A leucine set between a glycine and a threonine marks this site, on a loop of an EF-hand domain-containing protein from Chytridiomycetes. The site also takes in helices bearing lysines and nonpolar side chains, and the end of the chain. All structures and binding outcomes here are computational predictions, and none comes from an assay.

Target sequence: MTIDKAKLLSSYAVFDSHPNGMLSLAEIDKALIHIAPDVAKDKPAIMRAYKASDKHGRQGAKKADGFISKDEFEGFVENLVKYDKIYKMFQGMDKDGDKRVNFTEFEAGRKKLGLTDGNARADFDEIDKNGGGFILFDEFCAYLTQF

Starting nanobody: QVQLVESGGGLVQAGGSLRLSCAASGRTFEIALTGWFRQAPGKEREIVGAIRSRNGRTYYADSVRGRVTISRDYAQNTVYLQMNSLKPEDTAVYYCAASNIGVFFVEDGDEDFDYWGQGTQVTVSS

This is the structural model for those sequences.
Amino acid sequence: MTIDKAKLLSSYAVFDSHPNGMLSLAEIDKALIHIAPDVAKDKPAIMRAYKASDKHGRQGAKKADGFISKDEFEGFVENLVKYDKIYKMFQGMDKDGDKRVNFTEFEAGRKKLGLTDGNARADFDEIDKNGGGFILFDEFCAYLTQF
Amino acid sequence: QVQLVESGGGLVQAGGSLRLSCAASGRTFEIALTGWFRQAPGKEREIVGAIRSRNGRTYYADSVRGRVTISRDYAQNTVYLQMNSLKPEDTAVYYCAASNIGVFFVEDGDEDFDYWGQGTQVTVSS
């Protein structure tokens, strides 16, 4: 299922009506349940998008942790669309639900993701940087968004 | 923003070859995947193949596998589609597309691409 980026961007008022235009993670979760319930379930993607977009929560001592400003909202939506697509791909490969993908699962899932040309072992080893025999969601994201 | 411009289309006889080009400009560092699509009259747009920026790995649809090659020139931000052994069934408008994710769902291919070119016509005469 593909997120409608334009719908999310146009729905800012559902996310936040505060005078200061600051979105908490809880407000984001609540709005997504209403606007895009299939996305609301994808917590790792939401968290990654939130962390990638929360510039203020990491800068000054007085900035509120876990808030997305109005200026950051478009970037948040762009990251959410990107990471939710990746998370759904990841979930489709993680057959036993242990939040990681072994080689057998990766090899089986490649065809649906346009990864059938090339070497499955080489791709897997490139993603699995620590050599642990499993791909984690964040490793998958780094691999798929690197140039 | 990324802009894509296709070129190289035209008329070719069956059995012939043609090379299409897709020149990218703008924020090209965001392109993780470049794809080629085609749309014949009265048909839905379909993927032809794609190439990942990271490692140059390619994907080809079964209908064209063995007859096409996708390659890229990083210095010119250009991706090529080399088509050989062309058939009248290959007649279509060919589109270049780009995504900020290095994979796509094969079933919903065109929904995973964010940027599109205007298209270039390829006509294969019998």
């Amino acid at each position: 299922m593909t997120i409608d980026k334009a719908k999310l961007l146009s729905s800012y008022a559902v996310f936040d009506s505060h005078p200061n235009g600051m979105l908490s993670l809880a407000e984001i979760d609540k709005a997504l349940i209403h606007i895009a319930p299939d996305v609301a379930k994808d917590k790792p993607a939401i968290m990654r998008a939130y962390k990638a977009s929360d510039k203020h929560g990491r800068q000054g001592a007085k900035k509120a942790d876990g808030f997305i400003s109005k200026d950051e909202f478009e970037g948040f939506v762009e990251n959410l669309v990107k990471y939710d697509k990746i998370y759904k791909m990841f979930q489709g490969m993680d057959k036993d639900g242990d939040k990681r993908v072994n080689f057998t699962e990766f090899e089986a899932g490649r065809k649906k993701l346009g990864l059938t040309d090339g070497n499955a072992r080489a791709d897997f080893d490139e993603i699995d940087k620590n050599g642990g025999g499993f791909i984690l969601f964040d490793e998958f994201c780094a691999y798929l968004t690197q140039f | 923003q990324v802009q894509l411009v296709e070129s190289g289309g035209g008329l070719v006889q069956a059995g012939g070859s043609l090379r299409l080009s897709c020149a990218a400009s703008g924020r090209t560092f965001e392109i993780a995947l470049t794809g080629w699509f085609r749309q014949a009259p009265g048909k839905e747009r379909e993927i032809v193949g794609a190439i990942r920026s990271r490692n140059g790995r390619t994907y080809y649809a079964d209908s064209v596998r063995g007859r096409v090659t996708i390659s890229r020139d990083y210095a010119q931000n250009t991706v090529y589609l080399q088509m050989n052994s062309l058939k009248p069934e290959d007649t279509a408008v060919y589109y270049c597309a780009a995504s900020n994710i290095g994979v796509f769902f094969v079933e919903d291919g065109d929904e995973d691409f964010d940027y599109w070119g205007q298209g270039t016509q390829v006509t294969v005469s019998s």

Numbering runs sequentially along each chain, not by an antibody scheme. At the start, the nanobody's CDR3 lies against target I86, M89, L113, L115 and L144, while its CDR2 arginines pair with target D123 and E126. Each variant makes its swaps in the best design so far.

## Variant 1

The swap is I to E at position 101, where the CDR3 isoleucine touches target K82, K85, I86 and L144. It is predicted to be tolerated, without gain, and is not kept. The glutamate forms a salt bridge with target K82, but the binder moves and its R54 loses target E126. The gains and losses may cancel.

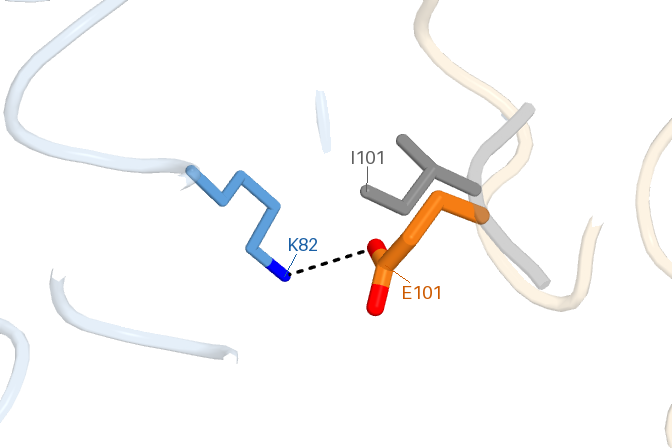
I to E at position 101, with the old side chain in gray overlaid on the new pose, the new one in orange and target K82 in blue. In every panel, a dashed line is a polar contact in that particular model; only those that persist from model to model count as bonds in the text.

## Variant 2

This variant combines A to L at position 32, F to V at position 105 and D to F at position 112. Binder A32 grazes target L144 and F147, binder F105 rests on target M89 and L113, and binder D112 only brushes target K85.

Computed binding goes up, and all three swaps carry forward. The new phenylalanine lies against target K82, K85 and I86, the valine meets target I86 and M89, and the leucine finds no lasting partner. Covering the nonpolar stems of the lysines may help, though no swap is isolated.

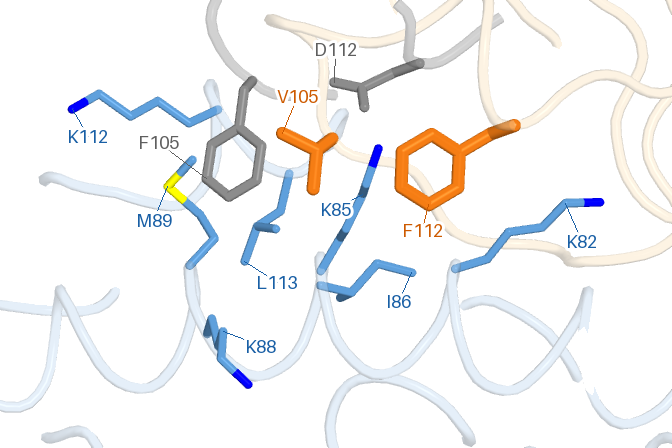
F to V at position 105 and D to F at position 112, near target K82, K85, I86, M89 and L113.

## Variant 3

The swaps are R to K at position 54, R to N at position 57 and F to L at position 104. Binder R54 touches target Q146 and F147, and binder F104 covers target G114. Binder R57 makes salt bridges to target D117 and D123 and a hydrogen bond to target Y143.

The variant ranks far lower. The lysine still reaches target F147 and the leucine target G114, but the asparagine holds nothing steadily. Losing the charge pairs is a plausible part of the cost.

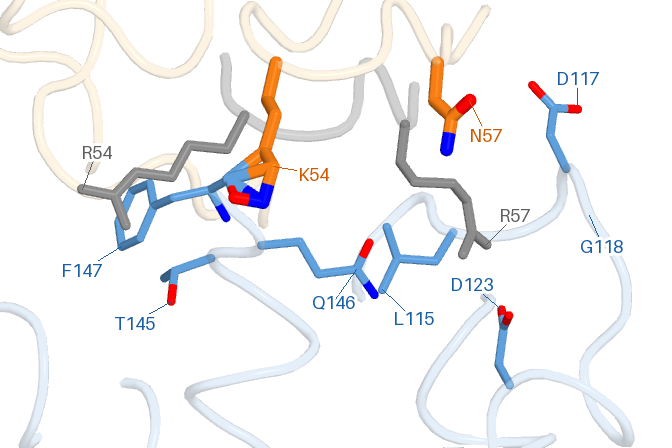
R to N at position 57 and R to K at position 54, near target D117, D123, Q146 and F147.

## Variant 4

Here R to I at position 54 joins I to V at position 101 and F to Y at position 104. On the target, the arginine touches Q146 and F147, the old isoleucine K82 and Y83, and the phenylalanine G114.

This is expected to be a much weaker binder. Binder I54 retains target Q146, binder V101 meets target K82 and I86, and binder Y104 makes a backbone hydrogen bond with target G114. These modest changes do not explain so large a drop.

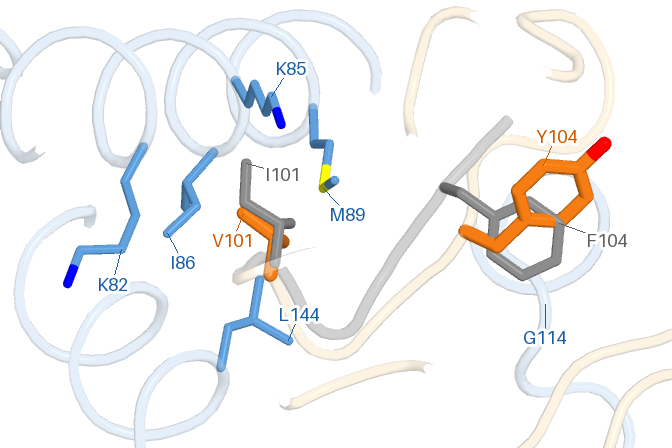
I to V at position 101 and F to Y at position 104, near target K82, I86 and G114.

## Variant 5

A lone swap, I to L at position 101, alters the side chain lying on target K82 and Y83. Computed binding goes down. Leucine touches the same residues, so the contacts offer no explanation, though isoleucine's branching may fit this helix better.

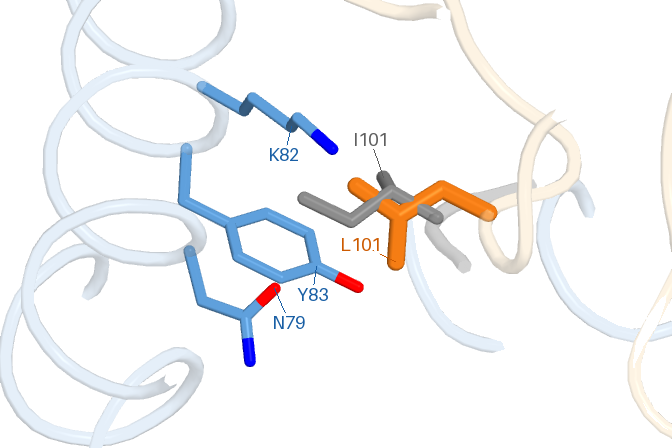
I to L at position 101, beside target N79, K82 and Y83.

## Variant 6

In CDR2, Y to R at position 59 replaces a ring resting on target G114. The swap is predicted to be harmful. The arginine pairs with target D117 and reaches target F147, but the binder repositions and its R57 loses the salt bridge to target D123. The new charge pair seems not to repay what is given up.

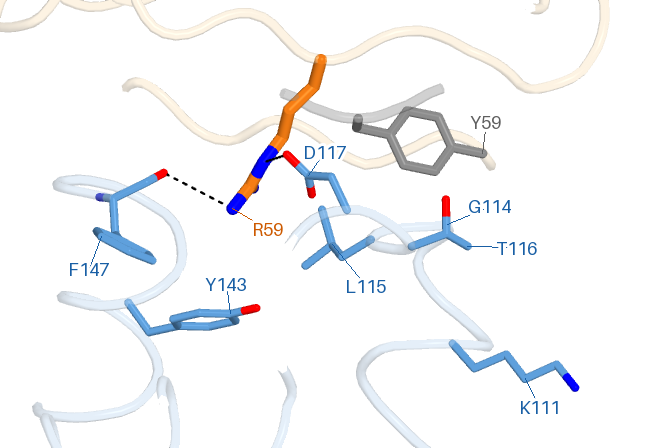
Y to R at position 59, near target G114, D117 and F147.

## Variant 7

The same tyrosine over target G114 changes again, with Y to T at position 59. Computed binding goes down sharply. Threonine still touches target G114 and hydrogen bonds to it and to target D117. Glycine leaves the backbone exposed to a flat ring, and small polar contacts probably cannot replace that cover.

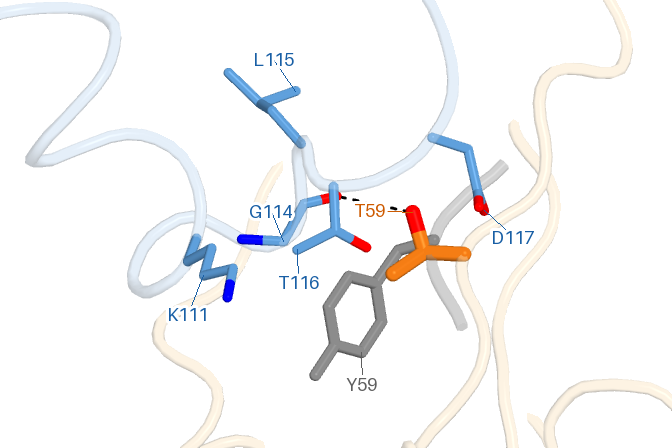
Y to T at position 59, along target G114 to D117.

## Variant 8

With F to L at position 104, the CDR3 ring against target G114 is exchanged on its own. The variant ranks lower. Leucine only skims target K112, L113 and G114, suggesting that it lacks the reach or flat face to lie along this loop.

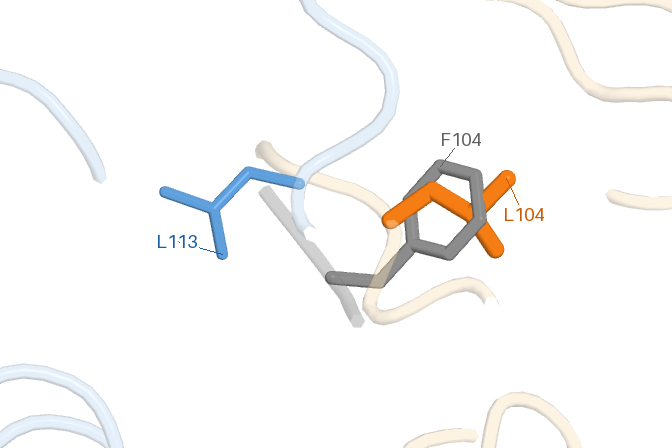
F to L at position 104, beside target L113.

## Variant 9

The swap V to A at position 103 changes a residue touching target I86 and L144. It is predicted to be advantageous and carries forward. Alanine sits among target M89, L115 and L144, and binder F104 gains a backbone hydrogen bond with target L113. The smaller side chain may let CDR3 settle closer to the target loop.

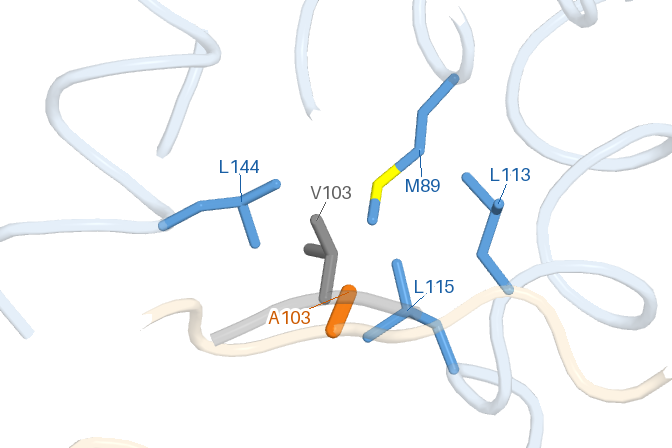
V to A at position 103, among target M89, L113, L115 and L144.

## Variant 10

This variant pairs L to V at position 33 with N to D at position 55. The leucine has no consistent contact, and the asparagine just brushes target Y143.

The result ranks higher, and both swaps are kept. The valine touches target L115, as binder R57 and Y59 now do, while the aspartate has no stable partner. Closer packing around that leucine may be the benefit, but neither swap can take the credit alone.

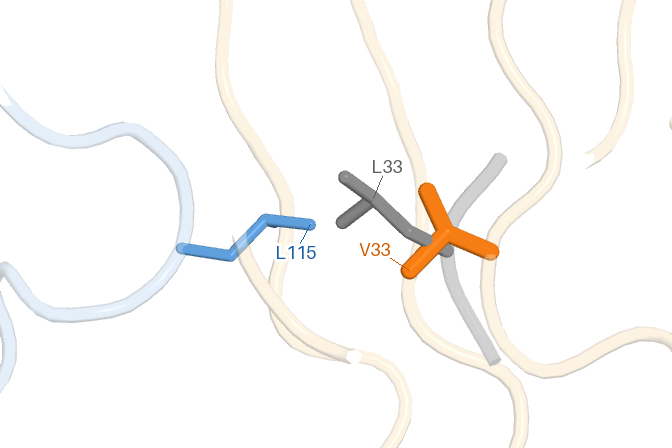
L to V at position 33, beside target L115.

## Variant 11

The swap L to A at position 32 restores the starting residue where leucine now touches target T145 and F147. A weaker binder is expected. Alanine keeps only target F147, and binder V33, Y59 and F104 lose target L115. The larger side chain may brace the binder against the end of the target chain.

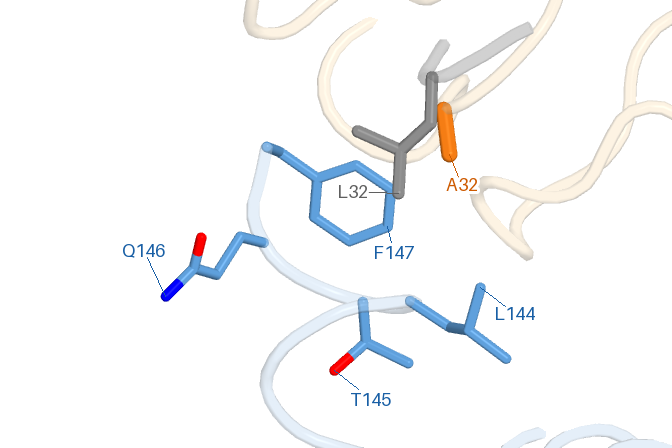
L to A at position 32, near target L144 to F147.

## Variant 12

In CDR1, I to F at position 31 replaces a residue with no lasting hold on the target. The swap is predicted to be harmless but brings no gain, and is not kept. Phenylalanine also finds no partner, which probably explains the indifference.

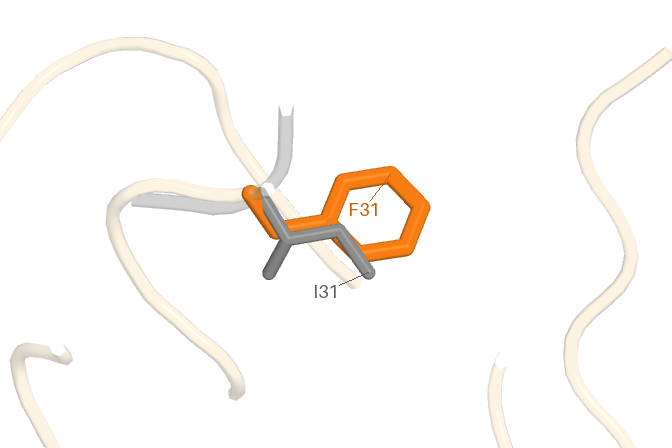
I to F at position 31, with no target residue near enough to draw.

## Variant 13

Next is Y to S at position 59, where the tyrosine now covers target G114 and L115. The variant ranks far lower. Serine makes only glancing contact with target G114, T116 and D117. As with threonine, a small hydroxyl side chain seems a poor substitute for the ring.

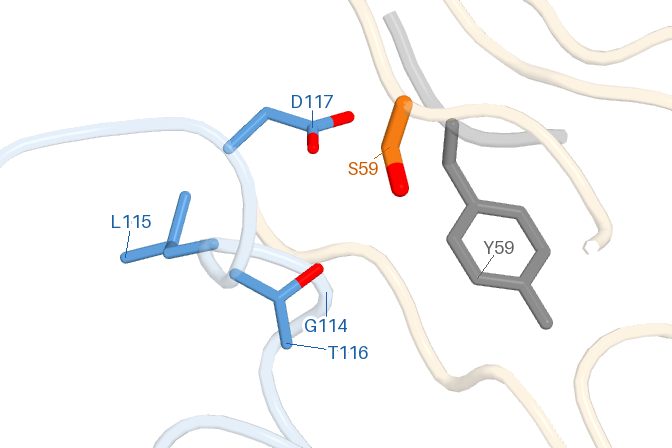
Y to S at position 59, along target G114 to D117.

## Variant 14

The swap F to L at position 112 alters the binder's contact with target K85 and M89. Computed binding goes down. Leucine keeps both partners, but binder V33 and Y59 lose target L115, and binder R54 loses target E126. The ring's bulk may help seat the whole binder.

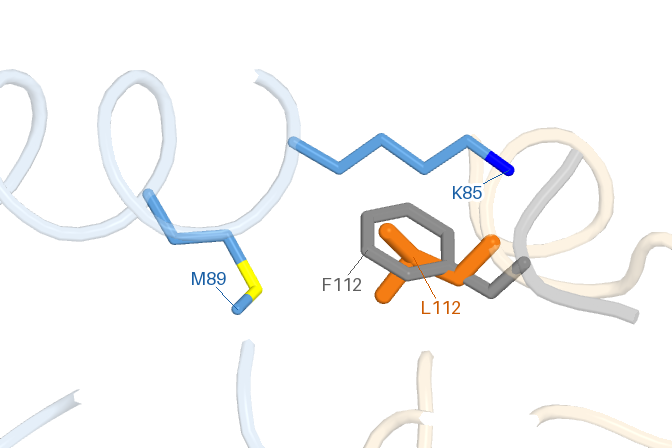
F to L at position 112, against target K85 and M89.

## Variant 15

Here I to Y at position 101 comes with V to E at position 106. The isoleucine touches target K82, K85, I86 and L144. The valine touches target L113 and shares a backbone hydrogen bond with target K112.

The pair is predicted to be very damaging. Tyrosine retains only target K82 and I86, and glutamate keeps the backbone bond but leaves target L113. Lost nonpolar contact at either position could be responsible.

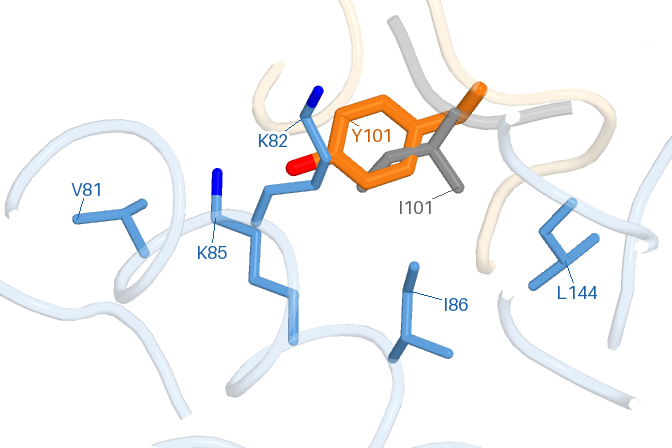
I to Y at position 101, near target K82, K85, I86 and L144.

## Variant 16

The swaps are N to F at position 100 and I to A at position 101. The asparagine grazes target K82, L144 and T145, and the isoleucine spans target K82, K85, I86 and L144.

Computed binding goes down steeply. Phenylalanine meets target K82, while alanine reaches only target I86. Added bulk next door may fail to fill the space isoleucine leaves, though the two effects cannot be separated.

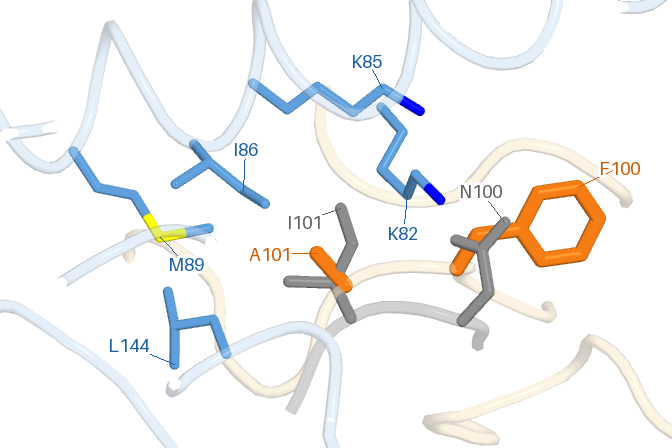
N to F at position 100 and I to A at position 101, near target K82, I86 and L144.

## Variant 17

This variant makes R to K at position 54, Y to M at position 59 and G to D at position 102. The arginine pairs with target E126 and touches target Q146 and F147. The tyrosine covers target G114 and L115, and the glycine's backbone bonds to that of target L144.

A far weaker binder is expected. In an altered pose, the lysine keeps only target F147, the methionine touches target L115 and D117, and the aspartate retains the backbone bond. The lost salt bridge and lost cover on target G114 may both contribute.

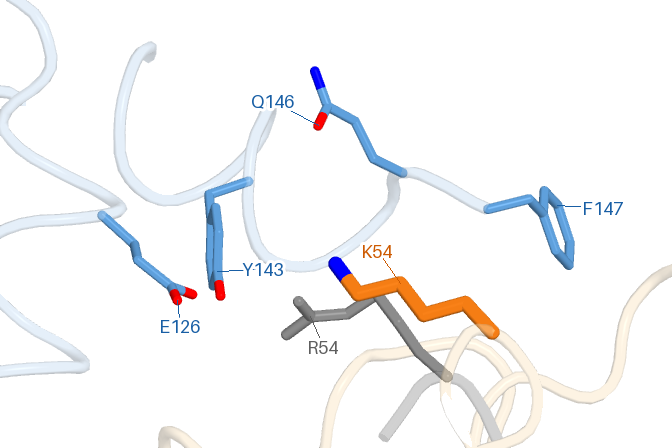
R to K at position 54, near target E126, Y143, Q146 and F147.

## Variant 18

The swaps are R to Y at position 52, V to L at position 106 and F to L at position 112. The arginine hydrogen bonds to target Y143 and the backbone of target L115. The valine engages target K112 and L113, and the phenylalanine target K85 and M89.

The combination ranks far lower. Tyrosine bonds to the backbone of target L113 and G114, binder L106 touches target K112 and G114, and binder L112 keeps the ring's partners. Binder R54 loses target Q146 and F147. The swap at 112 costs less alone, so the other two probably add to the loss between them.

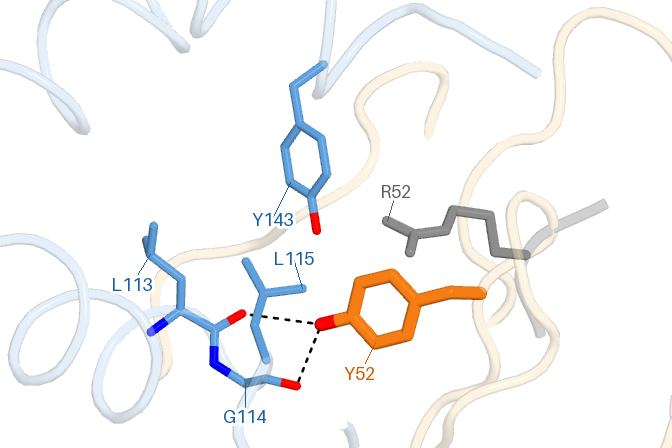
R to Y at position 52, near target L113, G114, L115 and Y143.

## The resulting design

Variant 10 is the best overall, ranking far higher than the start, with a confidently predicted interface. Its swapped residues are L32, V33, D55, A103, V105 and F112.

Final sequence: QVQLVESGGGLVQAGGSLRLSCAASGRTFEILVTGWFRQAPGKEREIVGAIRSRDGRTYYADSVRGRVTISRDYAQNTVYLQMNSLKPEDTAVYYCAASNIGAFVVEDGDEFFDYWGQGTQVTVSS

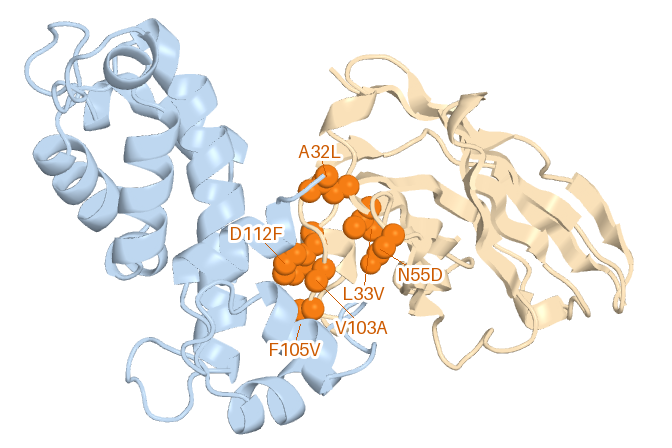
The final complex, with the target in pale blue, the binder in pale orange and side chains that differ from the start as orange spheres.

## What this target wants

The predictions favor aromatic rings at binder positions 59 and 104, lying over target G114 and L115. Against the helical face of target K82, K85, I86 and M89, they favor binder I101 and F112. A small alanine suits binder position 103, and a leucine at 32 suits the end of the target chain. Binder V33 and D55 are favored as a pair.

Around this core, binder R54 and R57 form modelled salt bridges with target E126 and D123, and binder R52 supplies hydrogen bonds. The predictions favor keeping these arginines, although each is replaced only alongside other swaps. Binder G102, F104 and V106 add backbone hydrogen bonds.

They argue against small polar residues at binder position 59, and against leucine as a stand-in at 101, 104 or 112. Trading a packed side chain for a new salt bridge, at 59 or 101, brings no predicted gain.